Designing a minibinder for a Hyphomicrobiales monooxygenase

A lysine stands out from a strand of the target, antibiotic biosynthesis monooxygenase from Hyphomicrobiales, amid mostly nonpolar neighbours. An 87-residue helical minibinder lies against this strand and the adjoining helices. All structures, and all verdicts on binding, are computed rather than measured.

Target: MSKLVVLGTIEAVAGHSGQLIPLLKAHRARCLRDERGTLSFDIMTSNDDDAKIYIHEVYQDAAAFELHLNSPSIKQWREETAGLVAKVLVQKATPVE

Starting binder: SDVEAIIRLIEEAAKEAKGLPPEQRRAIRSLLRGARRLKRERGADAERLISLLQSRLESIGKAIEREEFQFFFQQIEILARRVKAAQ

This is the structural model for those sequences.
């Protein structure tokens, strides 16, 4: 199967983006340590909107992404950030080689 | 507060629901009405309303498959547990 790329946009509740960054970095560290199929996980802040955080993730395949969505780390992330995130956009993509 | 955060999340989900089937849009609006009532209630009435919210949220979560909606519903579920635990 081909790799799966996930492009995420996280919009923080006003004034809370700074709280999200350390939690997201810890989530990234757990994913890269514990999830064999999580191949890369990049975190970016928007230059245009200080409430927006962009993520670029690469998974071995769609099954690896499904495991990530059910992982202990994502459950911890959701618990830690409840009420701090206004919305999320998730876009799946296939790399062009 | 957690109830206010629940209301904001449902309002955002309602904005994103424009392309969903009418039944799913109605379910989100019903969830919003319940959350707004919960903000005004205390005691046994609040306990009943939060439990009803949790039940409706579970039903909506099974019906709507899109990942951005699952994110909203998971956040709301966590906050609802906290509101119930605080009763």

Initially, the binder's first helix pairs Glu12 with that lysine, Lys87. Its fourth helix supplies a nonpolar face, flanked by salt bridges to target Lys92 and Glu79. Each variant is made from, and compared with, the best design so far. Residues belong to the binder unless identified as the target's.

1. Q: What comes of aspartate in place of Glu16, alanine for Glu67, threonine for Glu68 and tyrosine for Phe72? A: Predicted affinity is higher, and all four mutations stay. Thr68 and Tyr72 pack on target Val88 and hydrogen-bond to the backbone of target Val90 and Val88, respectively. Satisfying the strand's polar groups may outweigh the lost salt bridges to target Lys87 and Lys92.

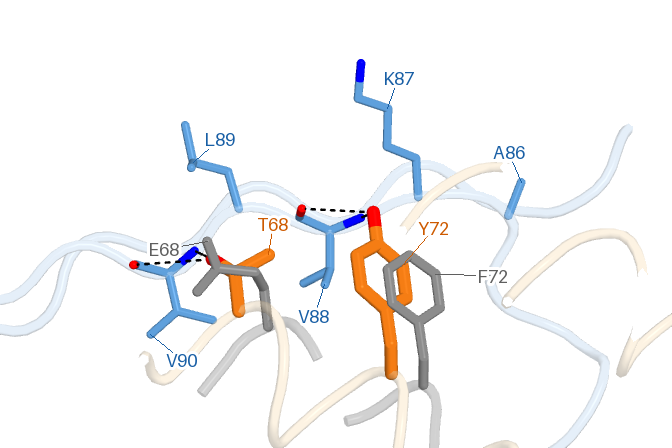
Tyr72 and Thr68 near target Val88 and Val90, with old side chains gray, new ones orange and target residues blue. These views use one predicted model apiece and draw its polar contacts as dashes; some don't hold up in repeat predictions, and the text doesn't count them.

2. Q: How about glutamate in place of Ala67 and valine for Phe71? A: The modelled interface improves, and both are kept. Glu67 extends its packing to target Phe65 and Lys92, perhaps offsetting the nearby like charge of target Glu66. The smaller Val71 still touches target Val88.

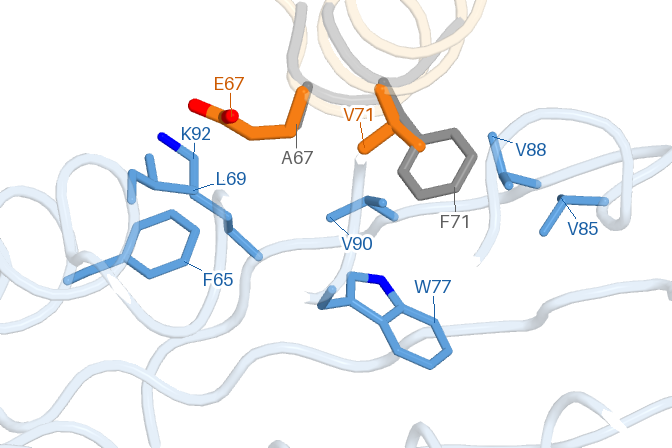
Glu67 and Val71 near target Phe65, Val88 and Lys92.

3. Q: Now try lysine in place of Arg42, glutamate for Thr68, phenylalanine for Val71 and methionine for Tyr72? A: The variant ranks far lower and is dropped. Glu68 keeps its backbone hydrogen bond, but Met72 makes no lasting contact. Losing tyrosine's hold on the strand is a plausible cause.

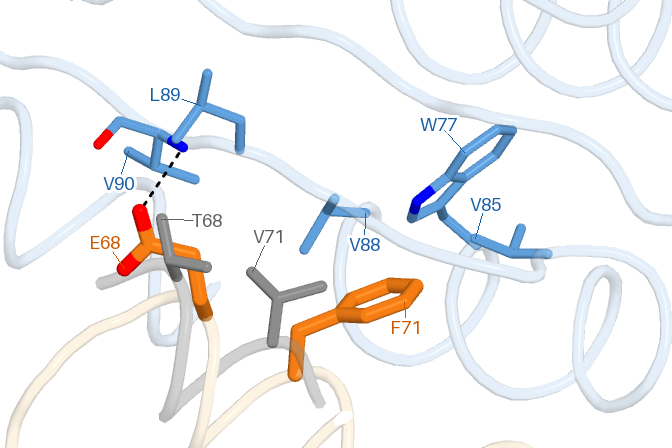
Glu68 and Phe71 near target Val85, Val88 and Val90.

4. Q: What follows from glutamine in place of Glu12, alanine for Gly34, asparagine for Gln75 and valine for Ile78? A: This is expected to be a stronger binder, and all four carry forward. Gln12 packs on target Lys87, which gains a salt bridge with Asp16. Asn75 shifts to target Ala82, while Val78 preserves isoleucine's contacts. Ala34, outside the interface, might steady its helix; no single mutation can be credited.

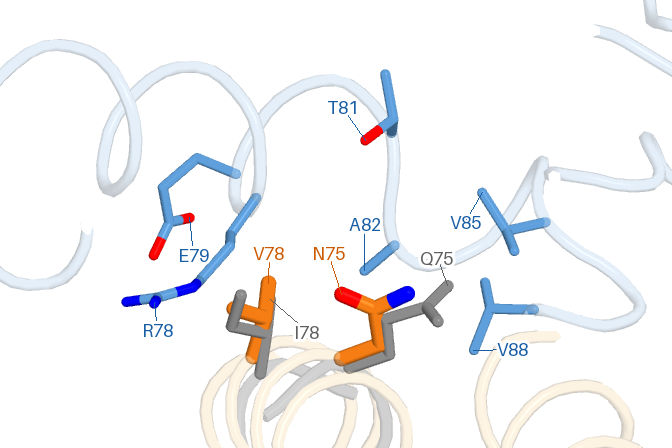
Val78 and Asn75 near target Arg78, Glu79 and Ala82.

5. Q: What about threonine in place of Leu9, isoleucine for Tyr72, tyrosine for Gln74 and serine for Leu79? A: The variant ranks much lower, with no reliable placement on the target. Isoleucine lacks tyrosine's hydroxyl, and serine offers little to pack against target Ala82 and Gly83; either could matter.

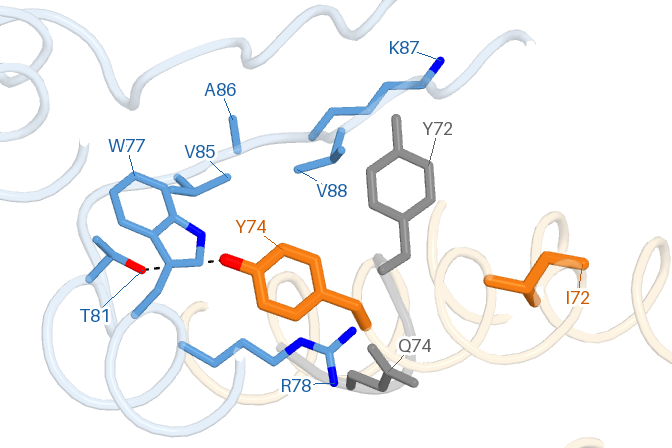
Tyr74 and Ile72 near target Arg78, Lys87 and Val88.

6. Q: And glutamate in place of Gln12, with glutamine for Leu79? A: The pair is expected to hurt greatly, leaving the binding mode uncertain. Earlier designs accommodated Glu12, so suspicion falls on putting a polar amide where leucine covered target Ala82 and Gly83.

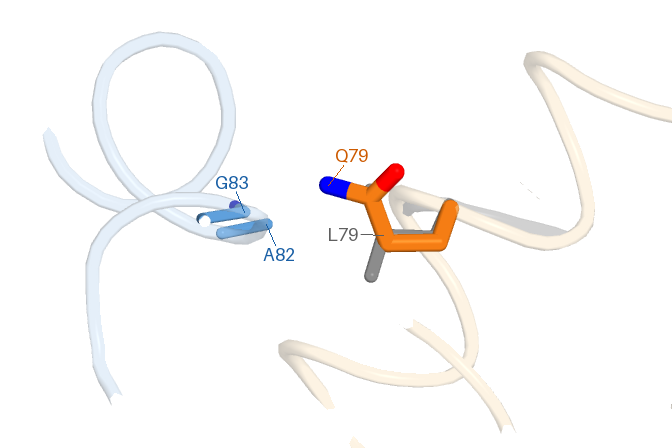
Gln79, overlaid on the earlier pose, near target Ala82 and Gly83.

7. Q: What happens with phenylalanine in place of Gln12, tyrosine for Thr68, threonine for Val71 and lysine for Val78? A: Predicted affinity is far lower, and no trustworthy pose emerges. Tyrosine may crowd the strand that Thr68 bonded to, while both valines give way to more polar side chains.

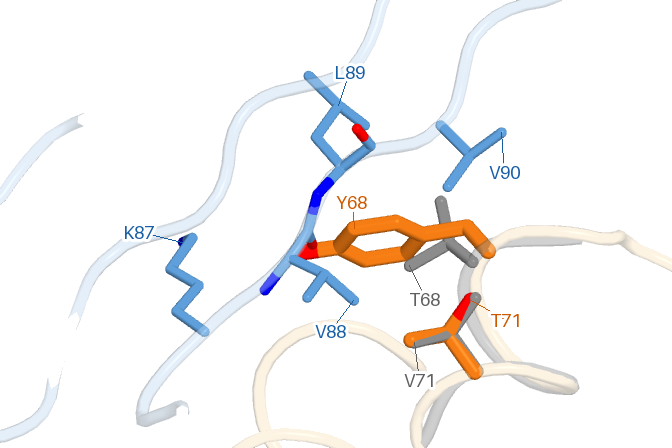
Tyr68 and Thr71, overlaid on the earlier pose, near target Val88 and Val90.

8. Q: Consider tryptophan in place of Gln12 and asparagine for Arg82? A: The variant ranks far lower and has no dependable pose. Asparagine cannot reproduce arginine's salt bridge to target Glu79, and tryptophan may be too bulky beside target Lys87.

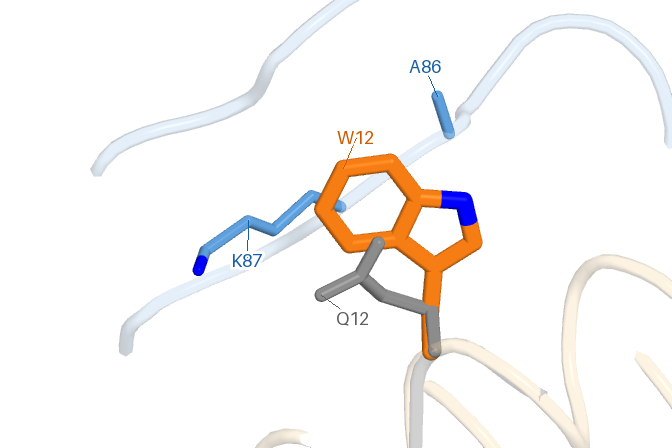
Trp12, overlaid on the earlier pose, near target Ala86 and Lys87.

9. Q: What of phenylalanine in place of Leu9, leucine for Glu67, threonine for Tyr72 and lysine for Arg81? A: The modelled interface deteriorates sharply. Phe9 packs on target Val85 and Leu67 reaches target Leu69, but Thr72 only grazes the strand. Salt bridges to target Glu79 (from position 81), Lys87 and Lys92 vanish, and the added nonpolar packing apparently cannot compensate.

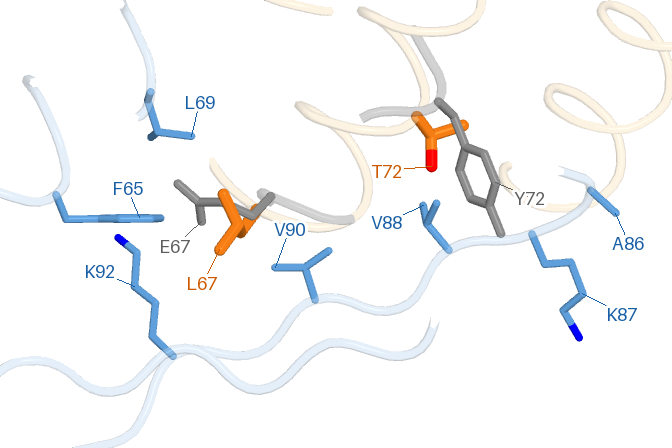
Leu67 and Thr72 near target Leu69, Val88 and Lys92.

10. Q: Next, arginine in place of Gln12, tryptophan for Tyr72, tyrosine for Arg81 and glutamine for Arg82? A: This is expected to be a much weaker binder, and its placement is unresolved. Both positive partners of target Glu79 are gone, and Arg12 could repel target Lys87.

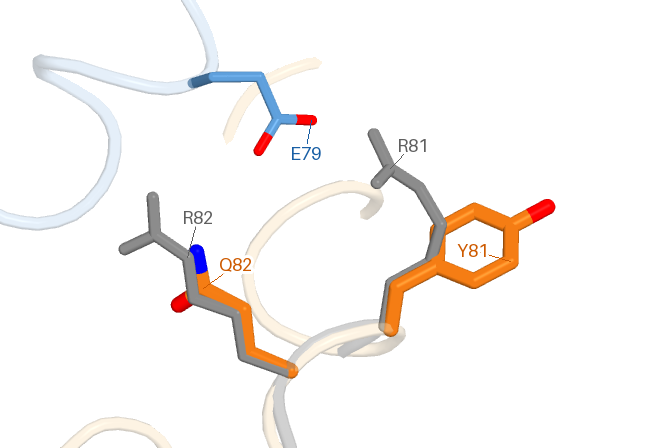
Tyr81 and Gln82, overlaid on the earlier pose, near target Glu79.

11. Q: How do lysine in place of Glu65 and aspartate for Asn75 fare? A: Predicted affinity is about the same, so neither is adopted. Lys65 sits in a loop without steady target contact, and Asp75 only brushes the target. Arg82 loses its salt bridge to target Glu79 at little apparent cost, perhaps because Arg81 keeps its own.

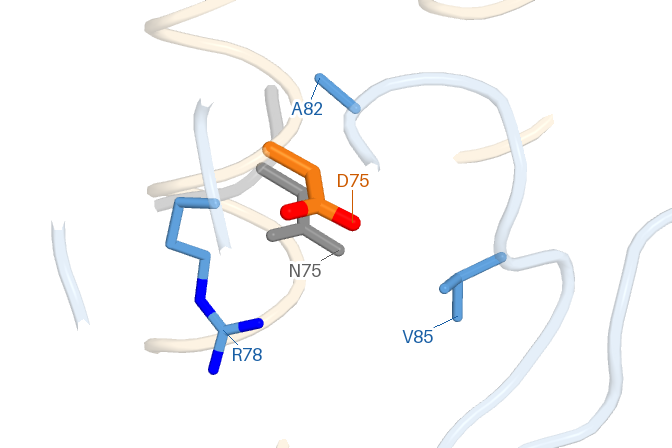
Asp75 near target Arg78, Ala82 and Val85.

12. Q: What about asparagine in place of Gln24, phenylalanine for Val71, glycine for Gln74 and glutamine for Asn75? A: The ranking is essentially unchanged, and the best design so far stands. Gly74 gives up the hydrogen bond to target Arg78, while Gln75 makes one to target Thr81 and Phe71 adds packing on target Val85. These may balance; Asn24 stays outside the interface.

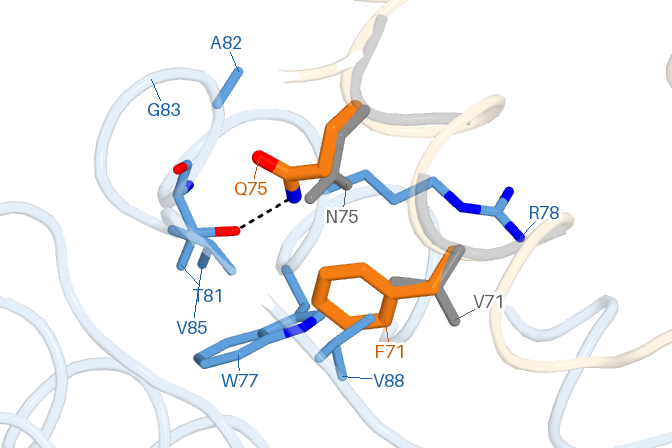
Gln75 and Phe71 near target Thr81, Val85 and Val88.

13. Q: And phenylalanine in place of Gln12, glutamine for Asp16, serine for Glu67 and asparagine for Leu79? A: These are expected to hurt badly, and the binder finds no convincing position. The acidic partners of target Lys87 and Lys92 are removed together with leucine's nonpolar contact, so the causes cannot be separated.

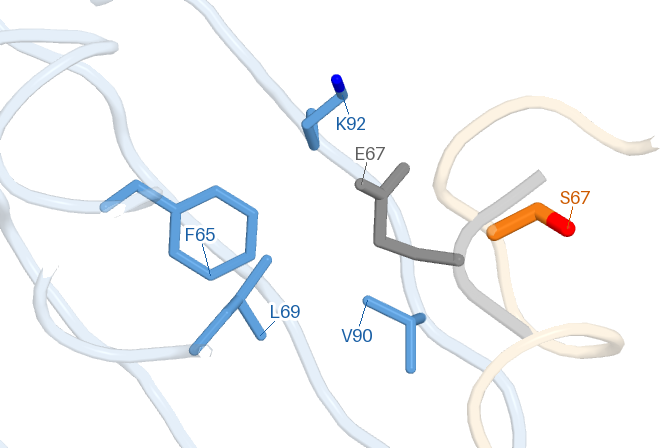
Ser67, overlaid on the earlier pose, near target Phe65, Val90 and Lys92.

14. Q: What results from tyrosine in place of Leu9, tryptophan for Tyr72, aspartate for Gln74 and tyrosine for Asn75? A: The variant ranks far lower. Both new tyrosines pack and form hydrogen bonds, and Asp74 pairs with target Arg78, so the contacts explain this poorly. Possible costs are the missing backbone bond from position 72 and the lost salt bridge between Asp16 and target Lys87.

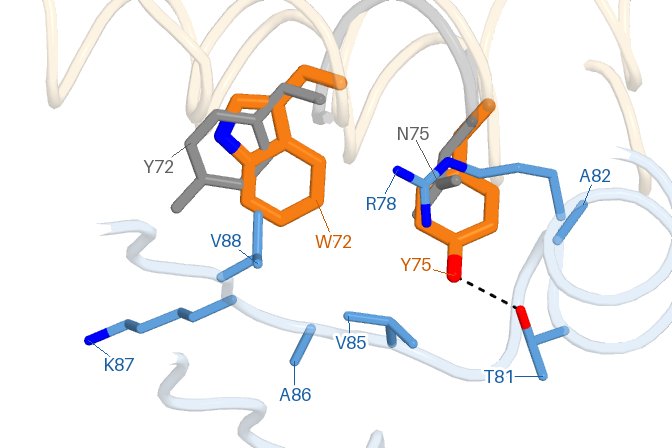
Tyr75 and Trp72 near target Thr81, Val85 and Lys87.

15. Q: Now isoleucine in place of Glu67, methionine for Val71, tryptophan for Tyr72 and aspartate for Gln74? A: The modelled interface deteriorates greatly. Here Trp72 does bond to the backbone of target Val88, so that bond alone seems insufficient. Asp74 again pairs with target Arg78, but target Lys87 and Lys92 both lose their salt bridges.

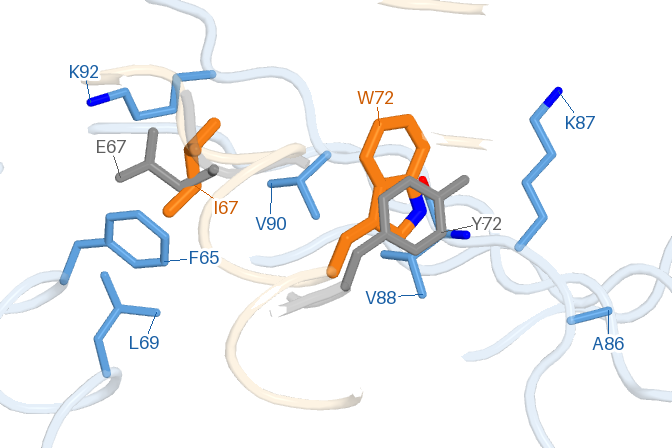
Ile67 and Trp72 near target Phe65, Val88 and Lys92.

16. Q: What of lysine in place of Glu67 and phenylalanine for Leu79? A: Predicted affinity is much lower, with no credible pose. Lys67 would put a positive charge by target Lys92, and a rigid ring may fit poorly against target Ala82 and Gly83.

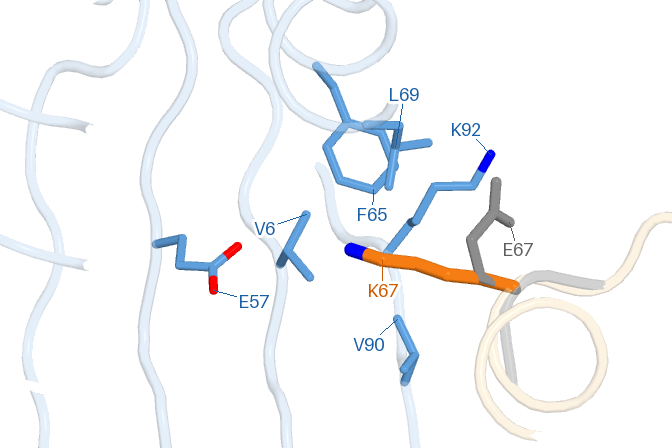
Lys67, overlaid on the earlier pose, near target Phe65, Val90 and Lys92.

17. Q: How about methionine in place of Gln12, threonine for Asp16, methionine for Val71 and tyrosine for Leu79? A: This is expected to be a far weaker binder, and its docking is uncertain. Thr16 cannot form a salt bridge with target Lys87, and another aromatic ring at 79 may crowd the target's surface.

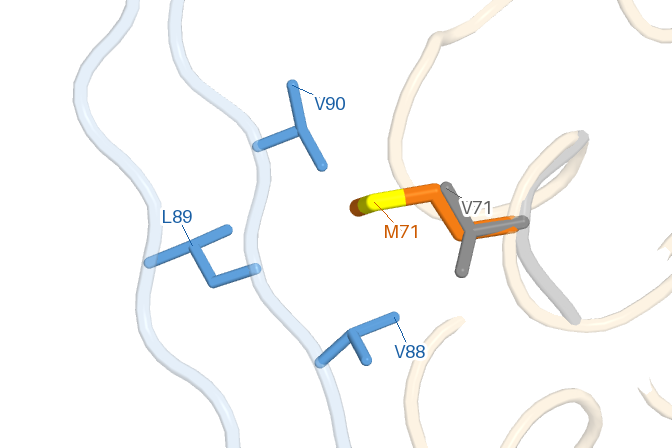
Met71, overlaid on the earlier pose, near target Val88, Leu89 and Val90.

The best design overall is variant 4, which ranks far above the start and has a confidently predicted interface.

Final binder: SDVEAIIRLIEQAAKDAKGLPPEQRRAIRSLLRAARRLKRERGADAERLISLLQSRLESIGKAIERETFQVYFQNIEVLARRVKAAQ

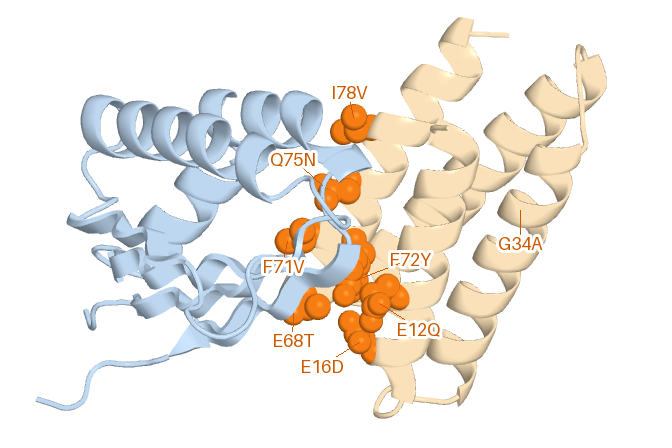
The final complex, target pale blue and binder pale orange, with side chains that differ from the start as orange spheres.

Along the target's strand, the predictions favor tyrosine at binder position 72 and threonine at 68, each combining packing with a backbone hydrogen bond. They also favor acids at 16 and 67 facing target Lys87 and Lys92, glutamine at 12, and a nonpolar residue at 71. Against the target's helix, they favor compact nonpolar residues, Val78 and Leu79, with Arg81 and Arg82 facing target Glu79. Positions 74 and 75 appear more forgiving.

Avoid replacing Tyr72 or Leu79, putting positive charges near the target's lysines, or trading salt bridges for bulk. Every variant that replaced Tyr72 or Leu79 ranks far lower, although each carried other mutations, so these preferences remain inferences.